Reading a minibinder's interface with a flavin reductase

The starting design is a 77-residue minibinder set against a flavin reductase from Micromonospora, possibly just one domain of that protein. No binder here has been made or assayed, so structures and outcomes alike are computed.

Target sequence: MPHPYSNQRRYRLAHEPTRPAWRCQACGTSWPCSAAKLRLLGRFRADRAGLVTHLTGLREQAAAQLADLGQPIPPATLDDRFVDWARRRE

Starting binder sequence: KKRKKLSKRKRRELEKFKKFIEKKLQKEGLLSPERSEKIEDFLYEYADEIDFEDIPYEAFTINDAKLLLDFIEEPDS

This is the structural model for those sequences.
Amino acid sequence: MPHPYSNQRRYRLAHEPTRPAWRCQACGTSWPCSAAKLRLLGRFRADRAGLVTHLTGLREQAAAQLADLGQPIPPATLDDRFVDWARRRE
Amino acid sequence: KKRKKLSKRKRRELEKFKKFIEKKLQKEGLLSPERSEKIEDFLYEYADEIDFEDIPYEAFTINDAKLLLDFIEEPDS
Repeated sequence: MPHPYSNQRRYRLAHEPTRPAWRCQACGTSWPCSAAKLRLLGRFRADRAGLVTHLTGLREQAAAQLADLGQPIPPATLDDRFVDWARRRE
Repeated sequence: KKRKKLSKRKRRELEKFKKFIEKKLQKEGLLSPERSEKIEDFLYEYADEIDFEDIPYEAFTINDAKLLLDFIEEPDS
């Protein structure tokens, strides 16, 4: 009995960020890319608070790693990129 | 059936991305009218969070489309 979850390990890696640059491994754009956002919204369906908490932790990691590259990003810009897109839902 | 009102540009971009997903699924024999409707509903639901213009279509694979189907057909629980 094949589980659909065997493919999910590969899905997780497909649109995951590189480190320390935080670019999407598949797209080459800044992470989260729109495909990663779709995956996250689907995975955290009905748990938006959990999604926001998860993204907040990633934002902190990205802030530190990008600063280490010599390319620090203003906190408001990182918040817009990582977290704010997921917050404001009615 | 209640969908958000979207700008003409956003609707055009959503439809372009939806047709791209559907083309991939159709090649694998995974598309149906019900799935097409559910894909559209999902995209409308998150249209404010997603910029469809930013998706590099060459990096959005059949595995991404299959994962989307899993989320869309997941039992609500």

The binder lies along a target helix that includes Ser34, Lys37, Leu38, Arg39, Leu41 and Gly42. Binder Phe17, Phe42, Tyr46 and Ile50 gather around target Leu38 and Leu41, while binder Leu67 and Phe71 rest against target Arg39. Farther out, binder Glu49 forms a salt bridge with target Arg48, and binder Asp64 hydrogen-bonds to target His15. Each mutant is built on the running best and compared with it, and every replacement is in the binder.

1. Problem: Ile50, in a loop, lies against target Lys37, Leu38 and Leu41. What does Ile50 to Val do? Solution: Predicted affinity is much higher, and this mutant becomes the running best. Val50 keeps target Lys37 and Leu38 and trades Leu41 for Ser34, while binder Leu68 now reaches target Leu38. Losing one carbon probably lets the loop settle more snugly.

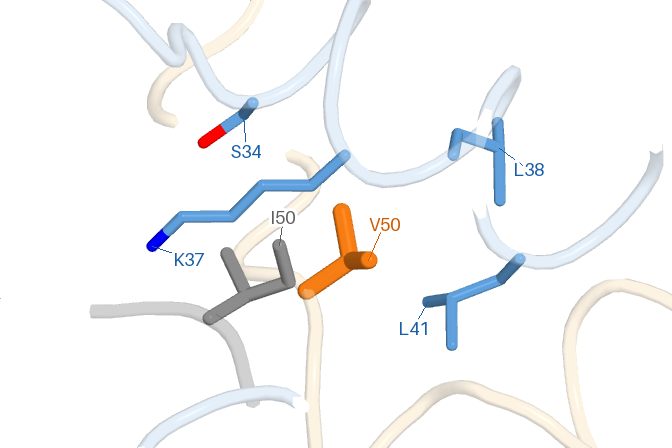
Ile50 to Val beside target Ser34, Lys37, Leu38 and Leu41, with the old side chain gray, the new one orange and the target's residues blue. Throughout, dashed lines are the polar contacts of just the one model drawn; the text counts only contacts that most of the models share.

2. Problem: Phe42, in the second helix, covers target Leu38, Gly42 and Arg45. How does Phe42 to Trp fare? Solution: It is computed to be unfavorable, so Phe42 stays. Trp42 touches target Leu41 in place of Arg45, and binder Ile55 and Leu68 lose their contacts with target Ala35 and Leu38, respectively. The larger ring may push neighboring surfaces apart.

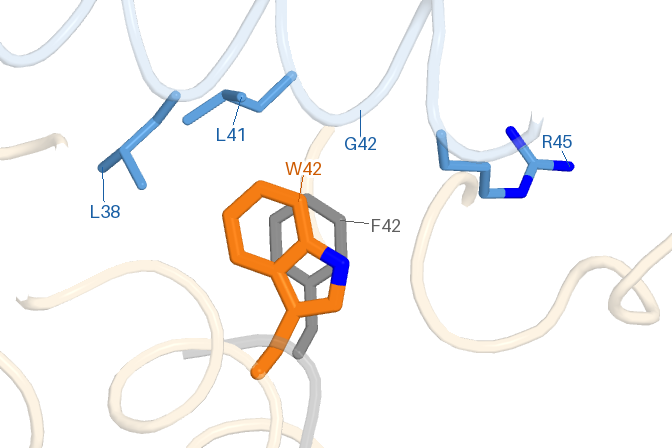
Phe42 to Trp near target Leu38, Leu41, Gly42 and Arg45.

3. Problem: Val50 sits against target Ser34, Lys37 and Leu38. What follows from Val50 to Ala? Solution: The mutant is far less likely to bind, by the model, and has no reliable placement on the target. Val50 stays. The site seems to need an intermediate size, with isoleucine a little large and alanine too small to fill it.

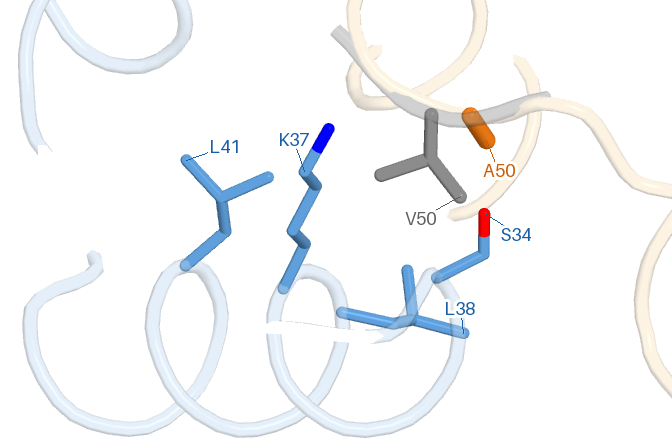
Val50 to Ala, laid onto the earlier pose, with target Ser34, Lys37, Leu38 and Leu41.

4. Problem: Tyr46 rests on target Leu41 and hydrogen-bonds to its backbone, while Ile72 only grazes target Arg45. What about Tyr46 to Phe with Ile72 to Val? Solution: Predicted affinity is higher, and both join the running best. Phe46 lies against target Leu41 and Arg45, Val72 remains peripheral, and binder Leu68 leaves target Leu38. The hydroxyl's bond appears dispensable, though neither replacement can be credited separately.

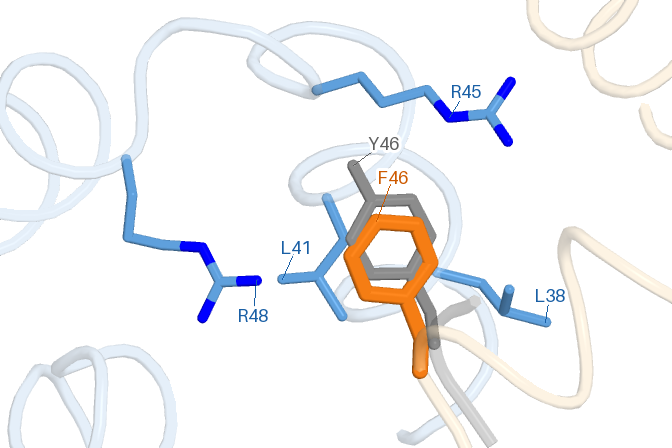
Tyr46 to Phe among target Leu38, Leu41, Arg45 and Arg48.

5. Problem: Phe52 brushes target Leu38, Leu67 leans on target Arg39, and Asp76 has no stable contact. What comes of Phe52 to Tyr, Leu67 to Ile and Asp76 to Asn? Solution: The set is expected to hurt badly and is dropped. No convincing complex emerges. An awkwardly buried hydroxyl at 52 or altered branching at 67 could be responsible.

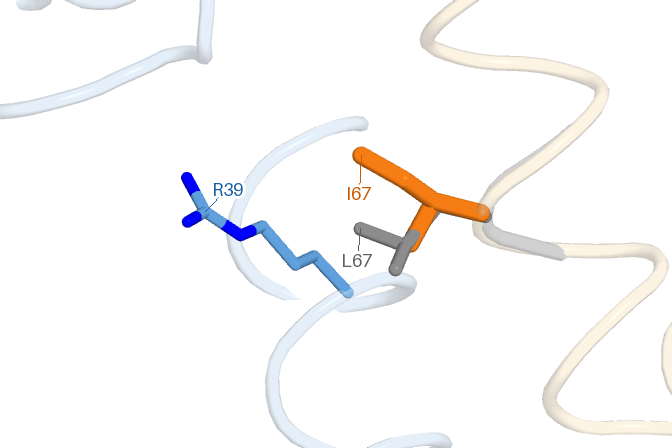
Leu67 to Ile, laid onto the earlier pose, beside target Arg39.

6. Problem: Binder Phe42 spans target Leu38, Gly42 and Arg45, and binder Leu43 also meets target Leu38. How do Phe42 to Tyr and Leu43 to Ala fare? Solution: The pair is computed to be strongly unfavorable, with no dependable pose, and is discarded. One adds a polar group and the other removes nonpolar bulk, and either might spoil this patch.

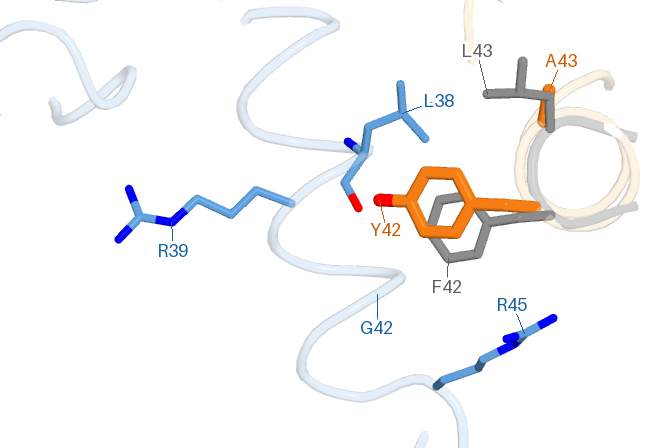
Phe42 to Tyr and Leu43 to Ala, laid onto the earlier pose, with target Leu38, Arg39, Gly42 and Arg45.

7. Problem: Ile55 contacts target Ser34 and Ala35, Phe60 skims target His15 and Ala35, and Asp64 hydrogen-bonds to that histidine. What happens with Ile55 to Gln, Phe60 to Leu and Asp64 to Thr? Solution: Predicted affinity is much lower, and none is kept. Gln55 shifts to target Cys27 and Ser34, Leu60 makes no lasting contact, and binder Val50 loses target Lys37. Thr64 preserves the hydrogen bond and binder Asn63 adds one to the backbone of target Tyr11, but these may not repay the lost nonpolar packing.

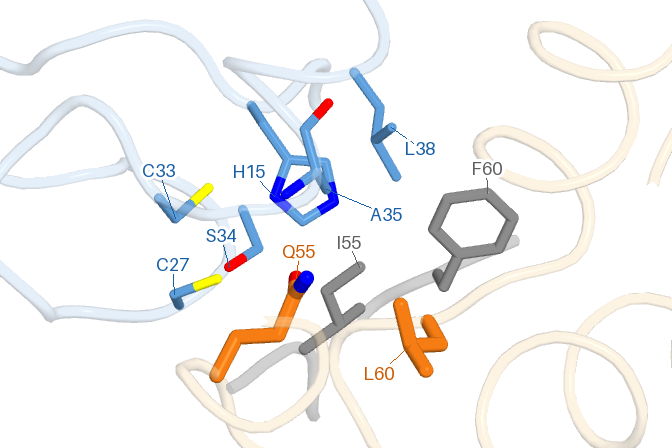
Ile55 to Gln and Phe60 to Leu near target His15, Cys27, Ser34 and Ala35.

8. Problem: Binder Leu43 touches target Leu38. What is the effect of Leu43 to Trp? Solution: By the model, binding is much less likely, and the binder finds no clear position. Leu43 stays. The bulky indole probably cannot fit here, and may disturb the binder's own fold.

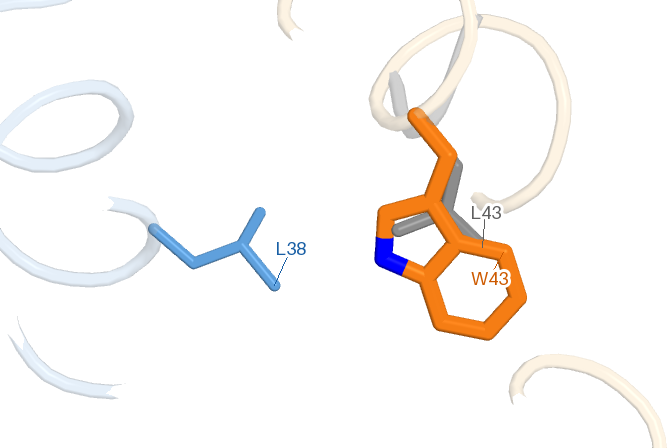
Leu43 to Trp, laid onto the earlier pose, beside target Leu38.

9. Problem: Phe42 lies over target Leu38, Gly42 and Arg45. What does Phe42 to Lys do? Solution: It is expected to hurt greatly, yields no trustworthy pose and is rejected. Glycine leaves an exposed stretch of helix that a flat ring can cover. Lysine likely covers it poorly, and brings positive charge near target Arg45.

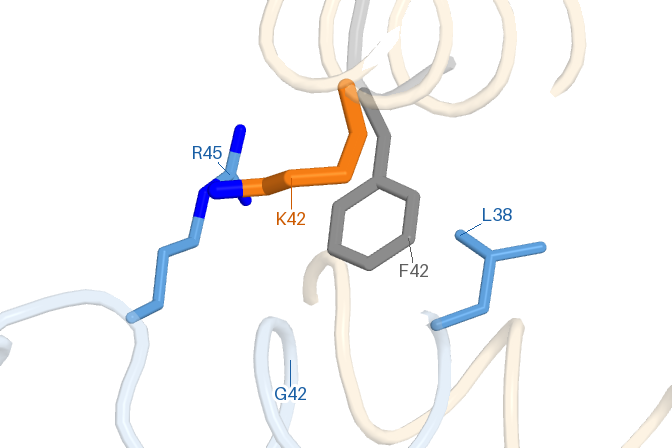
Phe42 to Lys, laid onto the earlier pose, with target Leu38, Gly42 and Arg45.

10. Problem: Pro56 rests on target Cys27, while binder Lys38 and Asp76 have no regular partners on the target. What about Lys38 to Leu, Pro56 to Asp and Asp76 to Asn? Solution: The combination is computed to be favorable and becomes the running best. Asp56 only grazes target Cys27 and the other two remain off the interface, so contacts do not explain the gain. A more negative binder might suit this arginine-rich target.

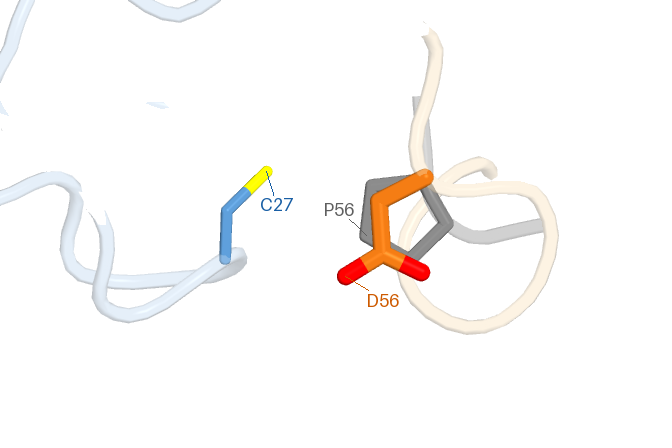
Pro56 to Asp beside target Cys27.

11. Problem: Phe17, in the first helix, reaches target Leu38. How does Phe17 to Ile compare? Solution: Predicted affinity is about the same, and the running best stands. Ile17 has no consistent contact with the target, which suggests that the ring's contact adds little.

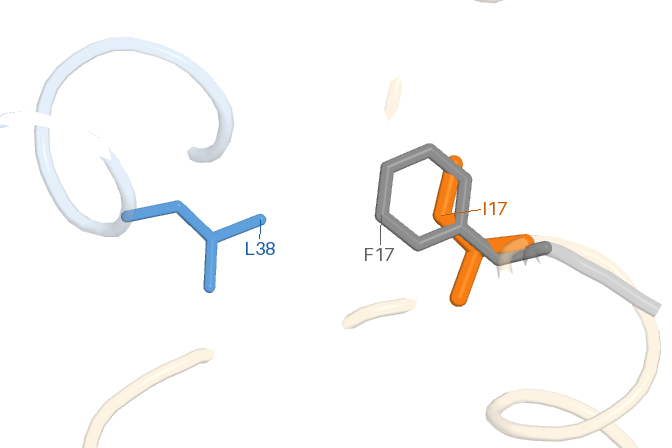
Phe17 to Ile near target Leu38.

12. Problem: Phe42 now covers target Gly42 and Arg45, Phe46 meets target Leu41 and Arg45, and Asp56 grazes target Cys27. What follows from Phe42 to Trp, Phe46 to Trp and Asp56 to Arg? Solution: The mutant is less likely to bind, by the model, and is set aside. Trp42 adds target Leu41, Trp46 trades target Arg45 for Arg48, and Arg56 settles on target Cys27. Crowding, as suspected in mutant 2, or the charge reversal may outweigh these contacts.

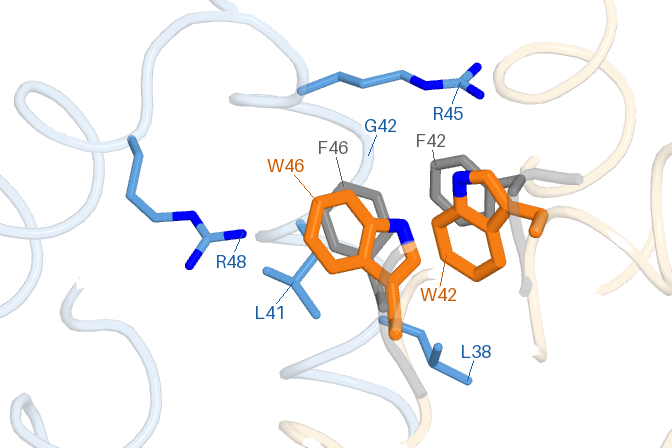
Phe42 to Trp and Phe46 to Trp among target Leu38, Leu41, Gly42, Arg45 and Arg48.

13. Problem: Phe42 contacts target Gly42 and Arg45, Asp51 brushes target Ser34, and Leu67 lies on target Arg39. How do Phe42 to Leu, Asp51 to Asn and Leu67 to Phe fare? Solution: Predicted affinity is lower, so none carries forward. Asn51 and Phe67 keep the same partners. Leu42 retains only target Arg45, while binder Phe46 picks up target Leu38 and Gly42, perhaps an imperfect substitute for the missing ring.

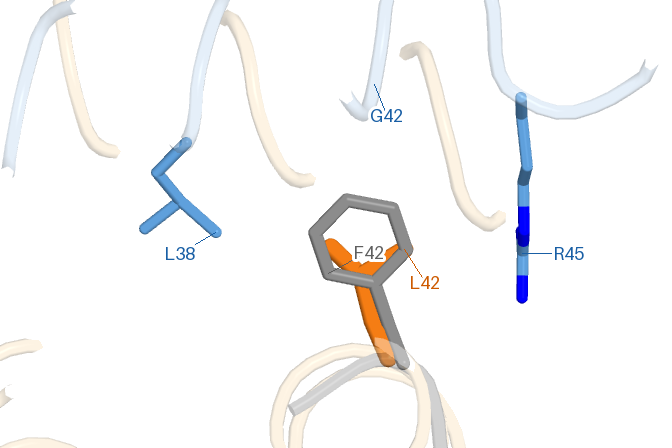
Phe42 to Leu with target Leu38, Gly42 and Arg45.

14. Problem: Phe17 touches target Leu38, Ile55 target Ser34, and Thr61 target Leu13. What comes of Phe17 to Ile, Ile55 to Leu and Thr61 to Trp? Solution: Together they are expected to hurt, and are dropped. Ile17 just reaches target Leu38, Leu55 adds target Ala35, and Trp61 moves to target Tyr11 and Arg12. Since Ile17 alone was neutral, the loop replacements are the likelier cause.

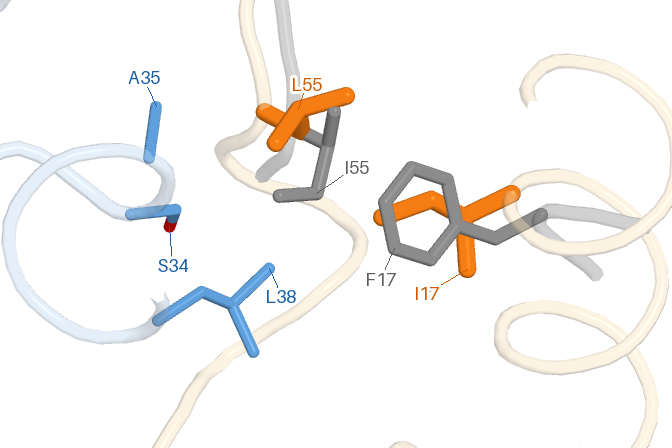
Ile55 to Leu and Phe17 to Ile near target Ser34, Ala35 and Leu38.

15. Problem: Phe42 lies on target Gly42 and Arg45, binder Glu45 forms a salt bridge with that arginine, and Asn63 skims target Leu13. What about Phe42 to Trp, Glu45 to Tyr and Asn63 to Gln? Solution: This set is computed to be highly unfavorable and is not kept. Tyr45 packs against and hydrogen-bonds to target Arg88, Trp42 covers target Leu38 and Gly42, and Gln63 has no stable partner. Positions 42, 45 and 46 all lose target Arg45, which probably outweighs new contacts of binder Glu49 with target Trp85 and binder Asp56 with target Cys27.

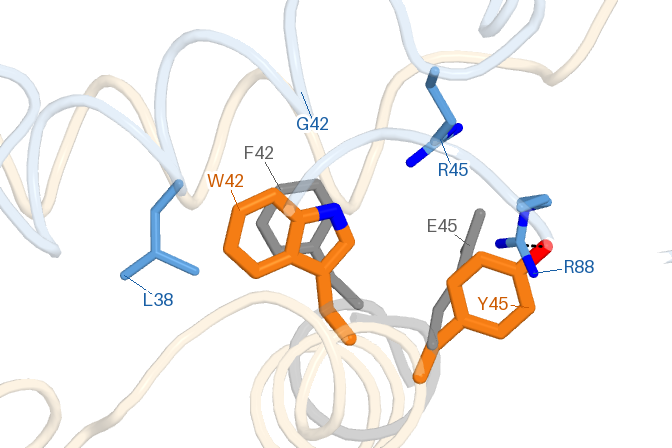
Phe42 to Trp and Glu45 to Tyr with target Leu38, Gly42, Arg45 and Arg88.

16. Problem: Binder Lys2 and Glu34 have no steady contacts, and Asp54 grazes target Ser34. What happens with Lys2 to Pro, Glu34 to Arg and Asp54 to Lys? Solution: The mutant is about as likely to bind, by the model, and the running best stands. The contacts at these positions are unchanged. Added positive charge seems tolerated here, so net charge alone is a doubtful explanation for mutant 10.

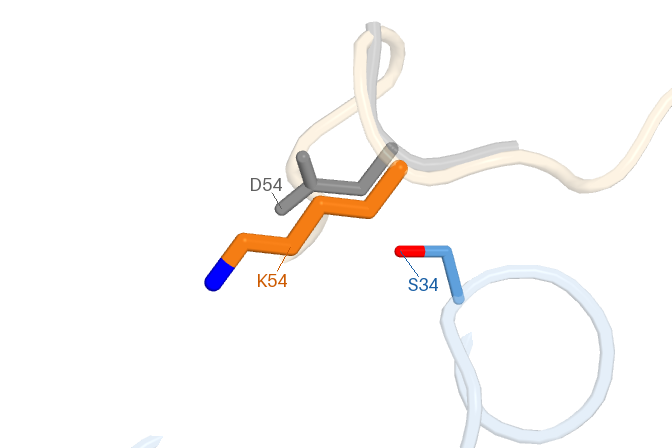
Asp54 to Lys beside target Ser34.

17. Problem: Phe46 contacts target Leu41 and Arg45, and Asn63 skims target Leu13. Ala59 nestles against target Ala26 and Cys27, with a backbone hydrogen bond to target His15. How do Phe46 to Val, Ala59 to Thr and Asn63 to Lys fare? Solution: Predicted affinity is far lower, no credible pose is found, and all are discarded. Losing the ring at 46 or adding a branch at 59 could disrupt the fit.

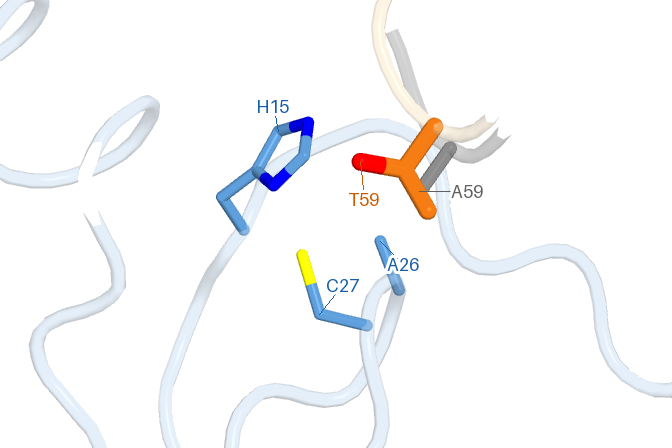
Ala59 to Thr, laid onto the earlier pose, with target His15, Ala26 and Cys27.

18. Problem: Ala59 sits by target His15, Ala26 and Cys27. What does Ala59 to Ser do? Solution: It is expected neither to help nor to hurt, and Ala59 stays. Ser59 keeps the backbone hydrogen bond and both packing partners, so there appears to be room for a small hydroxyl.

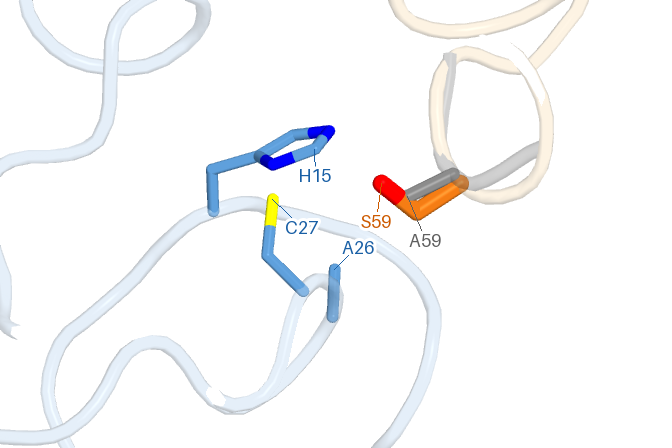
Ala59 to Ser with target His15, Ala26 and Cys27.

19. Problem: Glu49 touches target Leu41 and pairs with target Arg48, and Asp54 grazes target Ser34. Phe71 covers target Arg39, Gly42 and Arg43, with a backbone hydrogen bond to target Arg45. What follows from Glu49 to His, Asp54 to Asn and Phe71 to Leu? Solution: The set is computed to be roughly neutral and is not adopted. His49 hydrogen-bonds to target Arg48 and the backbone of target Trp85, while Asn54 stays peripheral. Leu71 keeps only target Arg39 and Gly42, and binder Leu67 loses target Arg39. Gains and losses may cancel.

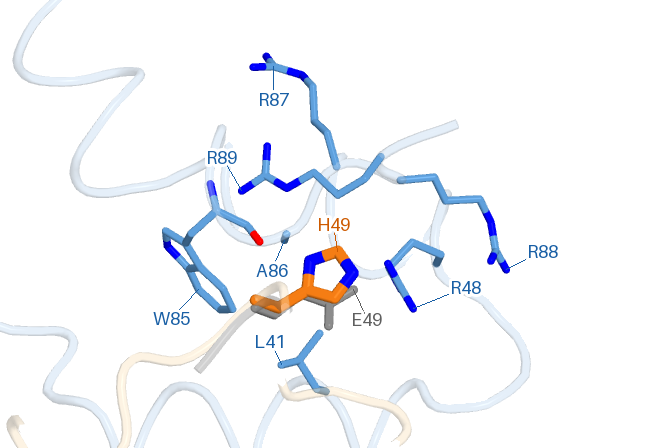
Glu49 to His near target Leu41, Arg48 and Trp85.

The overall best is mutant 10, which carries Lys38 to Leu, Tyr46 to Phe, Ile50 to Val, Pro56 to Asp, Ile72 to Val and Asp76 to Asn. Its predicted affinity is much higher than the starting design's, and its interface is modelled with confidence.

Final binder sequence: KKRKKLSKRKRRELEKFKKFIEKKLQKEGLLSPERSELIEDFLYEFADEVDFEDIDYEAFTINDAKLLLDFVEEPNS

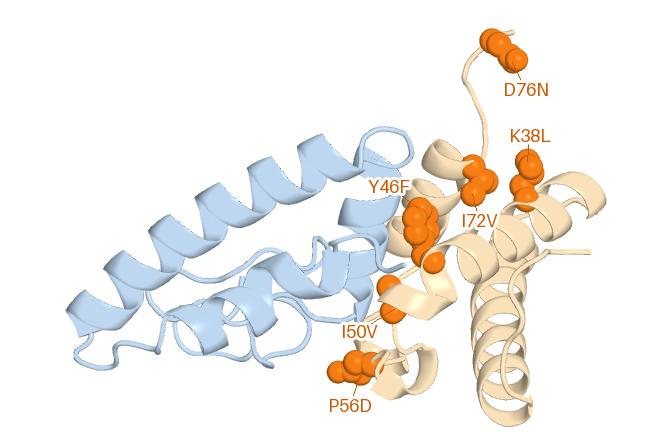
The whole final complex, with the target pale blue, the binder pale orange and the side chains that differ from the start as orange spheres.

The predictions favor closely sized nonpolar side chains along the target helix from Ser34 to Arg43. Binder position 50 does best with valine, against target Ser34 and Leu38. Position 42 favors phenylalanine over target Gly42 and Arg45, with leucine at 43 beside target Leu38 and phenylalanine at 46 against target Leu41 and Arg45. Binder Leu67 and Phe71 cover target Arg39, though leucine at 71 is tolerated in combination.

Around this core, the best design places binder Glu45 and Glu49 opposite target Arg45 and Arg48, a small residue at 59 beside target Ala26 and Cys27, and a hydrogen-bonding one at 64 for target His15. Many of these preferences rest on grouped replacements and are tentative. The clearest things to avoid, by the model, are tryptophan at 42 or 43, lysine at 42 and alanine at 50.